Binding a shallow helical surface on a minor capsid protein

A helix rich in glycine and alanine gives a binder few side chains to grip, and burying its exposed backbone and charged neighbors costs them their contact with water. This was the problem posed by a site on a minor capsid protein from a bacterial source, approached here with a 92-residue minibinder. All structures were modeled, so every effect on binding is a prediction rather than a measurement.

Target sequence: MYRYLDKLLEAEKKKIRSAFNRVSVMGFDELNVINTRKTTASMYDKFLEENEALYLKAAKDAYRKAVKAAKAEGYEGEEEEINGAFVVGLLAGYNLVTGYLYGKEADRKRLRLNEQIYTAREYGNRNMFQDSLRRAANLWWTQTTQYGISAVDEATVKGFTDMGVERVQWIAADDEKTCPTCGARDNKIYKIQDLPPKPHYGCRCYIVPVKTKE

Starting binder: KTREEVREILREAAEIYARAVLRALERYPNPREARGFGGLSMPGRLAYREFVQVINIKMRDMDVDLSEEEIEEIAREASREAQRKYFGFRFF

Modelled complex:
């Protein structure tokens, strides 16, 4: 279920690491505070655009896979055309509502880390500069991963719902079975509208359609 | 439809989406309690339904002389404009 997302995330992780590492290695000796602010702001704008594109690709792939999986289990429904309007609605929903909850908290953390980066450069504290940049990179990676998983999960629910899937089976990945909540849900069957939320960030548990009763 | 006509439709849709989120938050002020499997809360689901209705009405049977990539670019710009206007916040 998350294989395509993981390919996209791995490529994005390399970009995030490279960008922050360049600032970390080069920036302390070569950038003043003003240029440090400009460089990080430009880097963040690029990440926002890349994240939106990543979520779009992941959601399209997940929707198509969900429709295919439902058809394989005997469901016939009305598949929505995947176009610009469909994508805008799905992406805007995640950005507005998920961003409202996570974005306000993450924005606060990001701004605090930015000020630590700038303060460390102003005072010449190399260790604080590098540590704050590393923490900022980890924050961006964690958020990108979580929003990517959320995009896949919501597109999967939409795909199953559009095809008329009424019940799904919860599948805990092997590494998710160590979570007591995820392990307890493994192999359980739920009505799709009664699916509980995932218990932790980064959860890779997924759902499969239960065969139609025909 | 011309590029400008598509841009205007997508701007209107993005505005309607943003307003729908605000209305839904009045009914569900703690959206964490209404979260589903993928984390999208009830306000987001209600706003998505209104958005889809607007798009279906305005873009039904449209003959658009733009690529999917061009439409997506316009849609992302419209979404950012609406977010800035109604929420004033940055993602991340």
């Amino acid at each position: 279920m998350y294989r395509y997302l993981d390919k996209l995330l791995e490529a994005e992780k390399k970009k995030i690491r490279s960008a922050f590492n360049r600032v970390s290695v080069m920036g302390f000796d070569e950038l003043n505070v003003i240029n440090t602010r400009k460089t990080t702001a430009s880097m963040y704008d690029k990440f926002l655009e890349e994240n939106e594109a990543l979520y779009l690709k992941a959601a399209k792939d997940a929707y198509r896979k969900a429709v295919k999986a439902a058809k394989a289990e005997g469901y016939e429904g009305e598949e929505e055309e995947i176009n610009g309007a469909f994508v805008v609605g799905l992406l805007a929903g995640y950005n507005l509502v998920t961003g409202y909850l996570y974005g306000k908290e993450a924005d606060r953390k990001r701004l605090r880390l930015n000020e630590q980066i700038y303060t460390a450069r102003e005072y010449g504290n190399r260790n604080m500069f590098q540590d704050s940049l590393r923490r900022a990179a980890n924050l961006w990676w964690t958020q990108t991963t979580q929003y990517g998983i959320s995009a896949v999960d919501e597109a999967t629910v939409k795909g199953f719902t559009d095809m008329g899937v009424e019940r799904v089976q919860w599948i805990a990945a092997d590494d998710e079975k160590t979570c007591p909540t995820c392990g307890a849900r493994d192999n359980k069957i739920y009505k799709i509208q009664d699916l509980p939320p995932k218990p932790h960030y980064g959860c890779r548990c997924y759902i499969v359609p239960v065969k139609t009763k025909e | 439809k011309t590029r400008e006509e598509v841009r205007e439709i997508l701007r209107e849709a993005a505005e309607i989406y943003a307003r729908a989120v605000l209305r839904a938050l009045e009914r569900y002020p703690n959206p964490r309690e209404a979260r589903g499997f993928g984390g999208l809360s009830m306000p987001g689901r209600l706003a998505y339904r209104e958005f889809v209705q607007v798009i279906n009405i305005k873009m039904r049977d449209m003959d658009v002389d733009l690529s999917e990539e061009e439409i997506e670019e316009i849609a992302r710009e419209a979404s950012r404009e609406a977010q800035r206007k109604y929420f004033g916040f940055r993602f991340f």

Each mutant was compared with the parent sequence, meaning the best binder up to that point. Edited positions always belong to the binder.

The first mutant combined K to L at position 58 with S to F at position 79, and predicted affinity was essentially unchanged. Neither residue at 58 touched the target steadily. Where serine had grazed target A92, phenylalanine lay against A92 and L96, but the binder shifted and lost salt bridges to target K60 and E52, perhaps offsetting the gain. The parent sequence stayed.

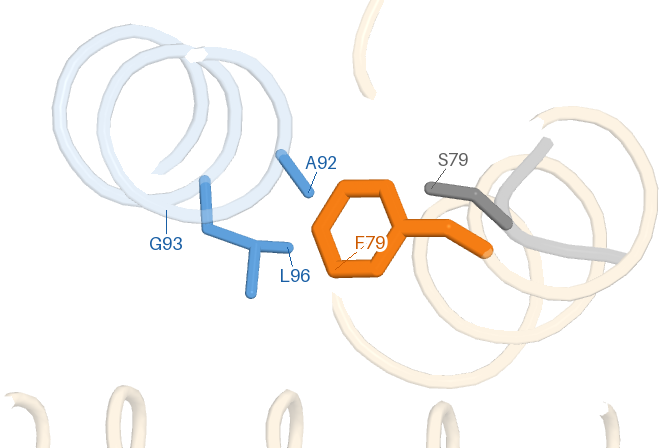
S to F at position 79 near target A92, G93 and L96, with the old binder laid onto the new pose; the old side chain is gray, the new one orange and target residues blue. Only one of the repeated predictions is pictured each time, with dashes for its possible hydrogen bonds; only those that persist from model to model count as bonds in the text.

With E to M at position 72 and S to F at position 79, predicted affinity was higher. Glutamate had touched target L56 and paired with K60. In a shifted pose, methionine lay against target E52, G84, V87 and V88, while binder F79 covered target V88, G89 and A92. Both side chains plausibly suited this largely nonpolar stretch, and the mutant became the parent sequence.

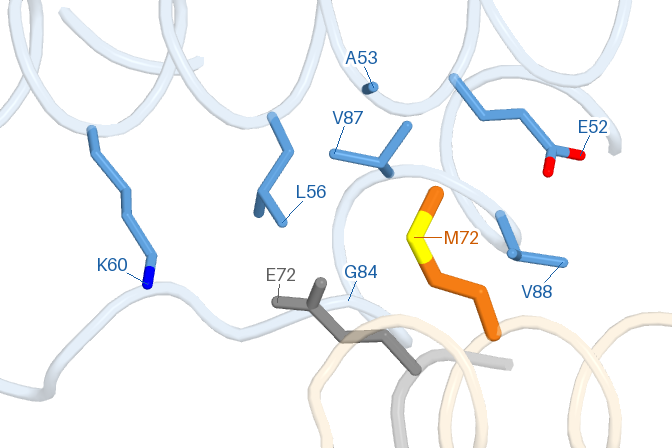
E to M at position 72, with target E52, K60, G84, V87 and V88.

N to Q at position 56 with R to S at position 76 was strongly disfavored by the calculation. Asparagine had hydrogen-bonded to target E80, and arginine had formed a salt bridge with target E52 and touched Y102. Serine could not replace that charge pair, although no reliable pose emerged to show which edit mattered.

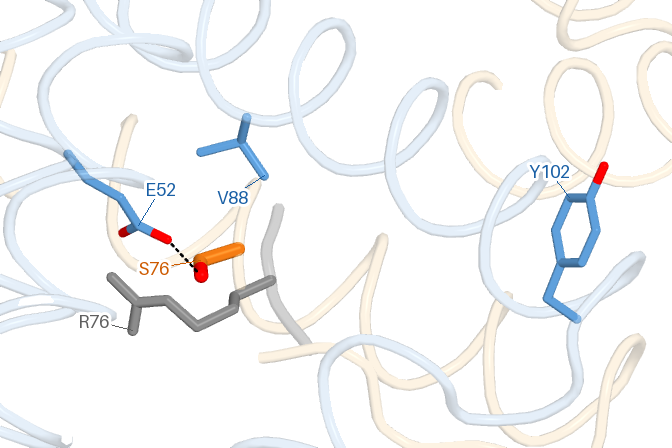
R to S at position 76, with target E52, V88 and Y102.

Predicted affinity was much lower after L to N at position 40 and E to R at position 68. Leucine had rested on target G93, Y94 and E154, while glutamate had paired with target K60 and hydrogen-bonded to the G84 backbone. Lost nonpolar packing and lost charge complementarity were both possible causes, but the mutant could not be placed with confidence.

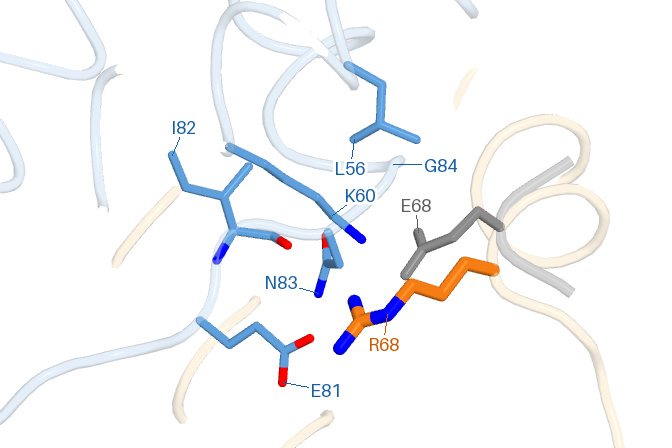
E to R at position 68 near target L56, K60, N83 and G84, with the mutant laid onto the earlier pose.

The calculation strongly disfavored R to N at position 45 with E to V at position 68. These edits removed the binder's charged partners for target E154 and K60, respectively, and the pose was again uncertain. Both replacements at 68 had given up the carboxylate, a possible common cause, though neither was tested alone.

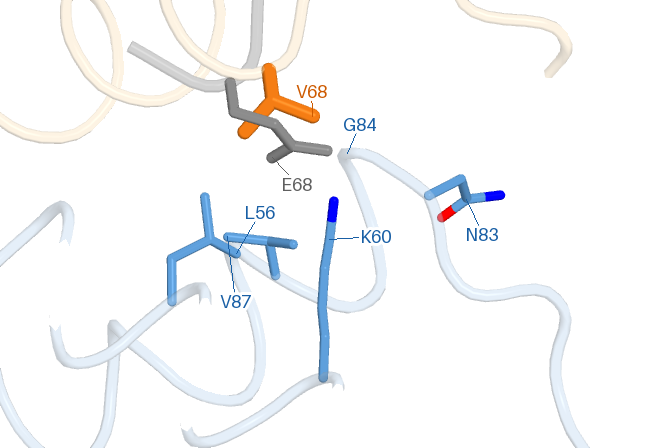
E to V at position 68, with target L56, K60, N83 and G84.

For F to Q at position 51 with M to Q at position 72, predicted affinity was lower. Phenylalanine had covered target A85 and G89, and methionine the patch around V88. Amides were probably poorly compensated for leaving water there, but no dependable pose was available to confirm it.

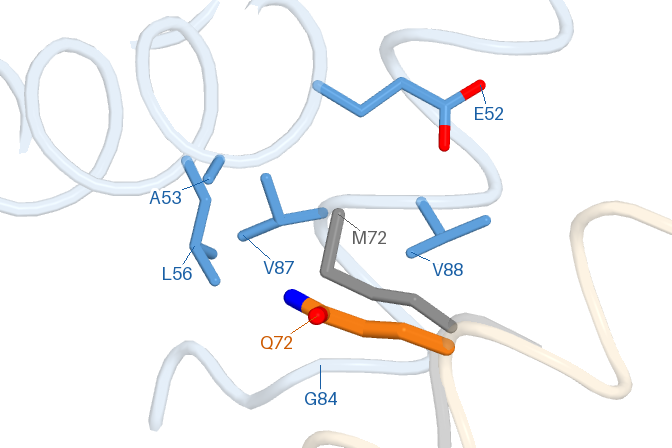
M to Q at position 72, with target E52, G84, V87 and V88.

G to F at position 36 with M to L at position 72 was disfavored by the calculation. The new ring leaned on target L195, which glycine had only brushed. Leucine kept target G84 and V88 but lost E52 and V87, and the binder shifted. The shorter, branched side chain may have lacked the reach of methionine.

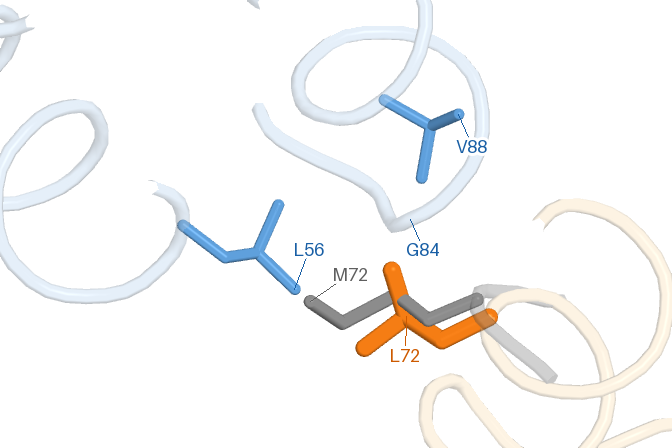
M to L at position 72 near target L56, G84 and V88, with the old binder laid onto the new pose.

F to Y at position 37 with M to R at position 72 left predicted affinity about the same. Tyrosine kept the phenylalanine's contacts with target D153, W170, L195, K198 and I207, and added V157. Arginine still lay along target G84 and V88 and formed a salt bridge with E52, its long chain apparently standing in for methionine. The parent sequence was retained.

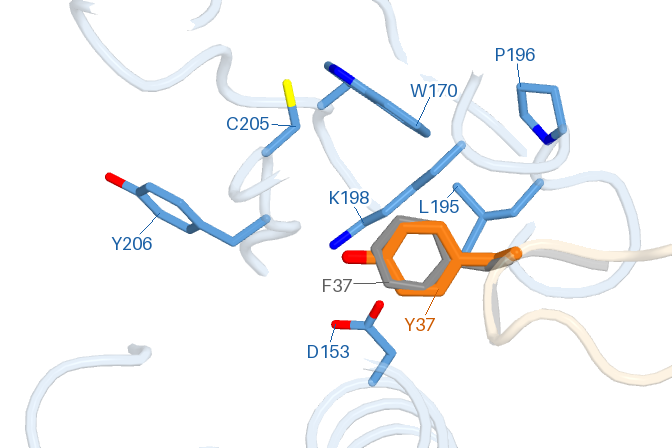
F to Y at position 37, with target D153, W170, L195, K198 and Y206.

Predicted affinity was lower with Y to S at position 17 and F to L at position 37. Tyrosine had hydrogen-bonded to the backbone of target G89 and G93, whereas serine only skimmed L96. In the shifted pose, leucine kept just K198 from the target pocket around W170. Both replacements seemed too small for their sites.

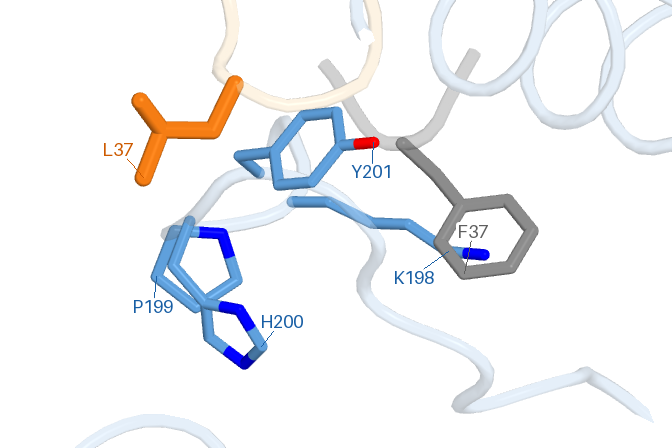
F to L at position 37 near target K198, P199, H200 and Y201, with the old binder laid onto the new pose.

The pairing of F to Y at position 37 with M to L at position 72 was disfavored by the calculation. Tyrosine sat in the pocket as before, while leucine touched target L56 and G84 but lost E52, V87 and V88. This mutant differed from the neutral tyrosine mutant only at 72, so leucine fared worse there than arginine, probably for want of reach.

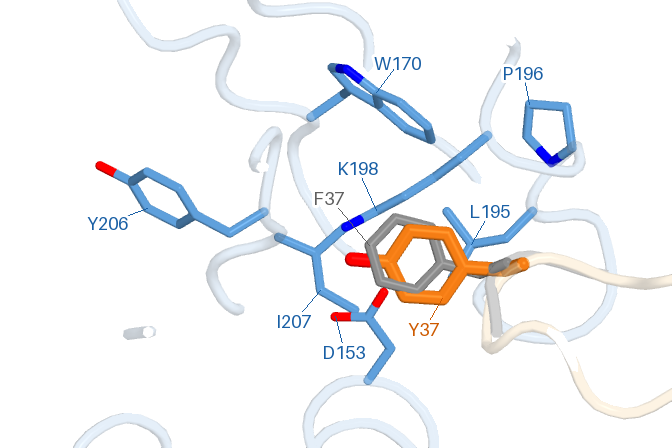
F to Y at position 37, with target D153, W170, L195, K198 and I207.

Y to Q at position 48 with K to L at position 58 gave a much higher predicted affinity. Glutamine kept the packing on target G89 and L90, though it lost the tyrosine's contacts with F86, including a backbone hydrogen bond. Position 58 still made no steady contact. The binder moved, bringing its L25 onto target V97 and Y100. A slimmer residue at 48 may have allowed better seating, but the contacts did not explain the size of the gain. Both edits entered the parent sequence.

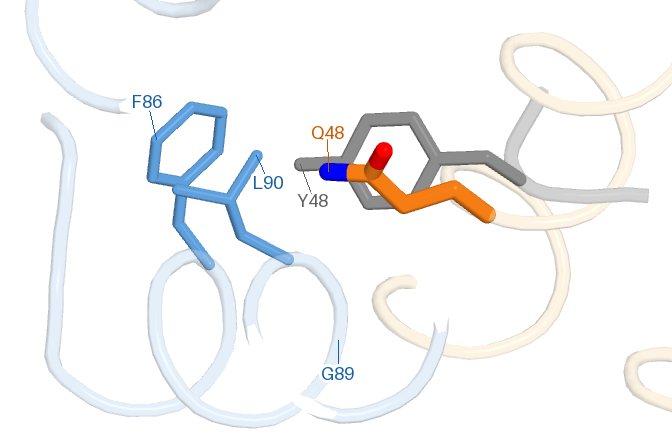
Y to Q at position 48, with target F86, G89 and L90.

Y to E at position 17 with F to I at position 37 was heavily disfavored by the calculation. Glutamate kept a hydrogen bond to the target G93 backbone but lost the one to G89, along with the ring's packing on both glycines. Isoleucine retained most of the pocket, losing target Y206. As with serine and leucine earlier, the loss of aromatic surface was a likely cost.

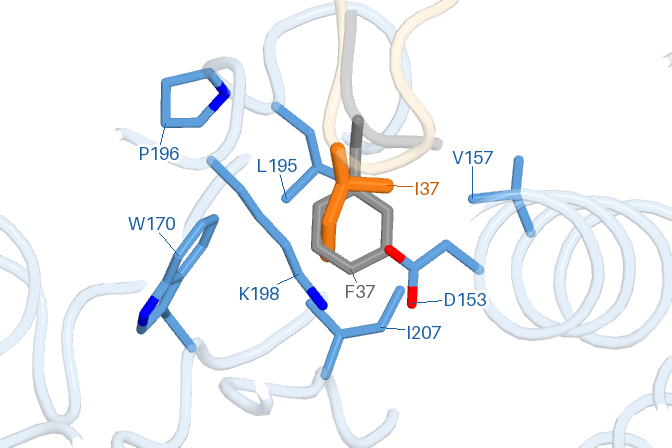
F to I at position 37, with target D153, W170, L195, K198 and I207.

After L to P at position 25 and R to S at position 35, predicted affinity was far lower. Leucine had lain on target V97 and Y100, and arginine on V97 and L101. Neither replacement held a steady contact, and proline may also have distorted the binder's first helix.

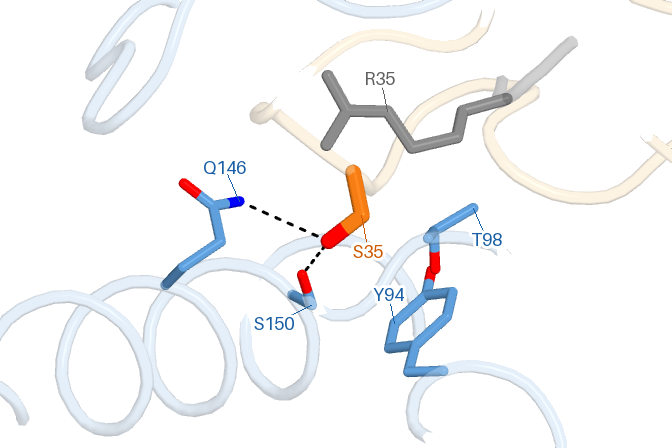
R to S at position 35 near target Y94, T98, Q146 and S150, with the old binder laid onto the new pose.

The calculation favored L to I at position 22 with R to E at position 32. Isoleucine kept the contact with target L96 and added Y100. Arginine had rested against target Y102, whereas glutamate hydrogen-bonded to it. Either change could have helped, and both were carried into the parent sequence.

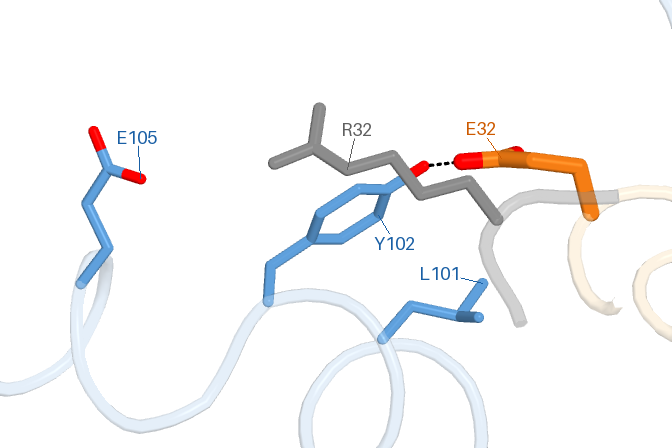
R to E at position 32, with target L101, Y102 and E105.

With L to N at position 25 and F to Y at position 92, predicted affinity was much lower. Asparagine hydrogen-bonded to the target L96 backbone but, like proline, gave up the packing on V97 and Y100. Tyrosine left the phenylalanine's site at target R110, L139 and W140 and only grazed G103 and L111, perhaps because its hydroxyl was hard to bury.

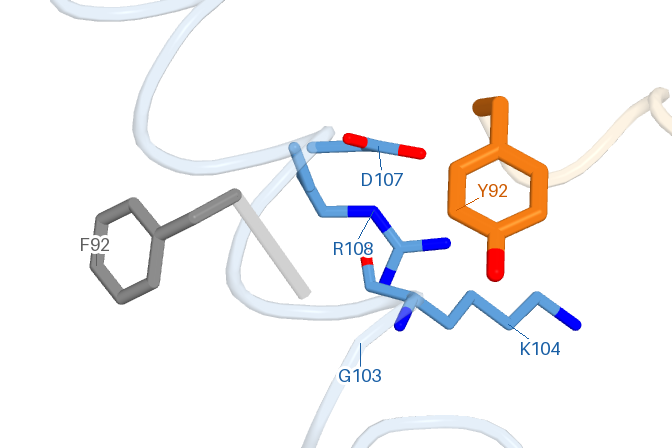
F to Y at position 92 near target G103, K104, D107 and R108, with the old binder laid onto the new pose.

The best design carried I22, E32, Q48, L58, M72 and F79. Its predicted affinity was much higher than at the start, and its interface was modeled with confidence.

Final binder: KTREEVREILREAAEIYARAVIRALERYPNPEEARGFGGLSMPGRLAQREFVQVINILMRDMDVDLSEEEIMEIAREAFREAQRKYFGFRFF

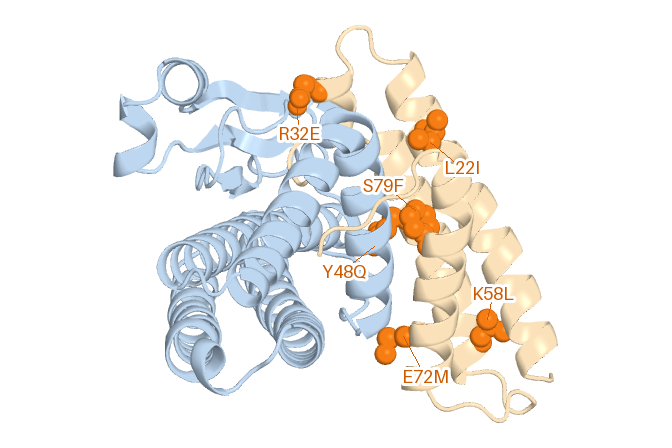
The final complex, with the target pale blue, the binder pale orange and side chains that differ from the start as orange spheres.

Overall, the predictions favored close nonpolar coverage of the target from G84 to Y100, supplied by binder I22, L25, L40, F51, F79 and a long side chain at 72, preferably methionine. They favored aromatic rings at binder 17 over target G89 and G93, at 37 in the W170 pocket, and at 92, as phenylalanine, beside W140. Among polar groups, the preferred design placed binder R45 against target E154, R76 against E52, E32 against Y102, and Q48 by the F86 backbone, where its hydrogen bond reappeared in the final model. Because edits came in pairs, most individual preferences remained inferences. The changes to avoid, by these predictions, were shrinking the rings at 17 and 37, putting leucine at 72, removing salt-bridge partners, and placing proline or short polar residues where nonpolar side chains had packed.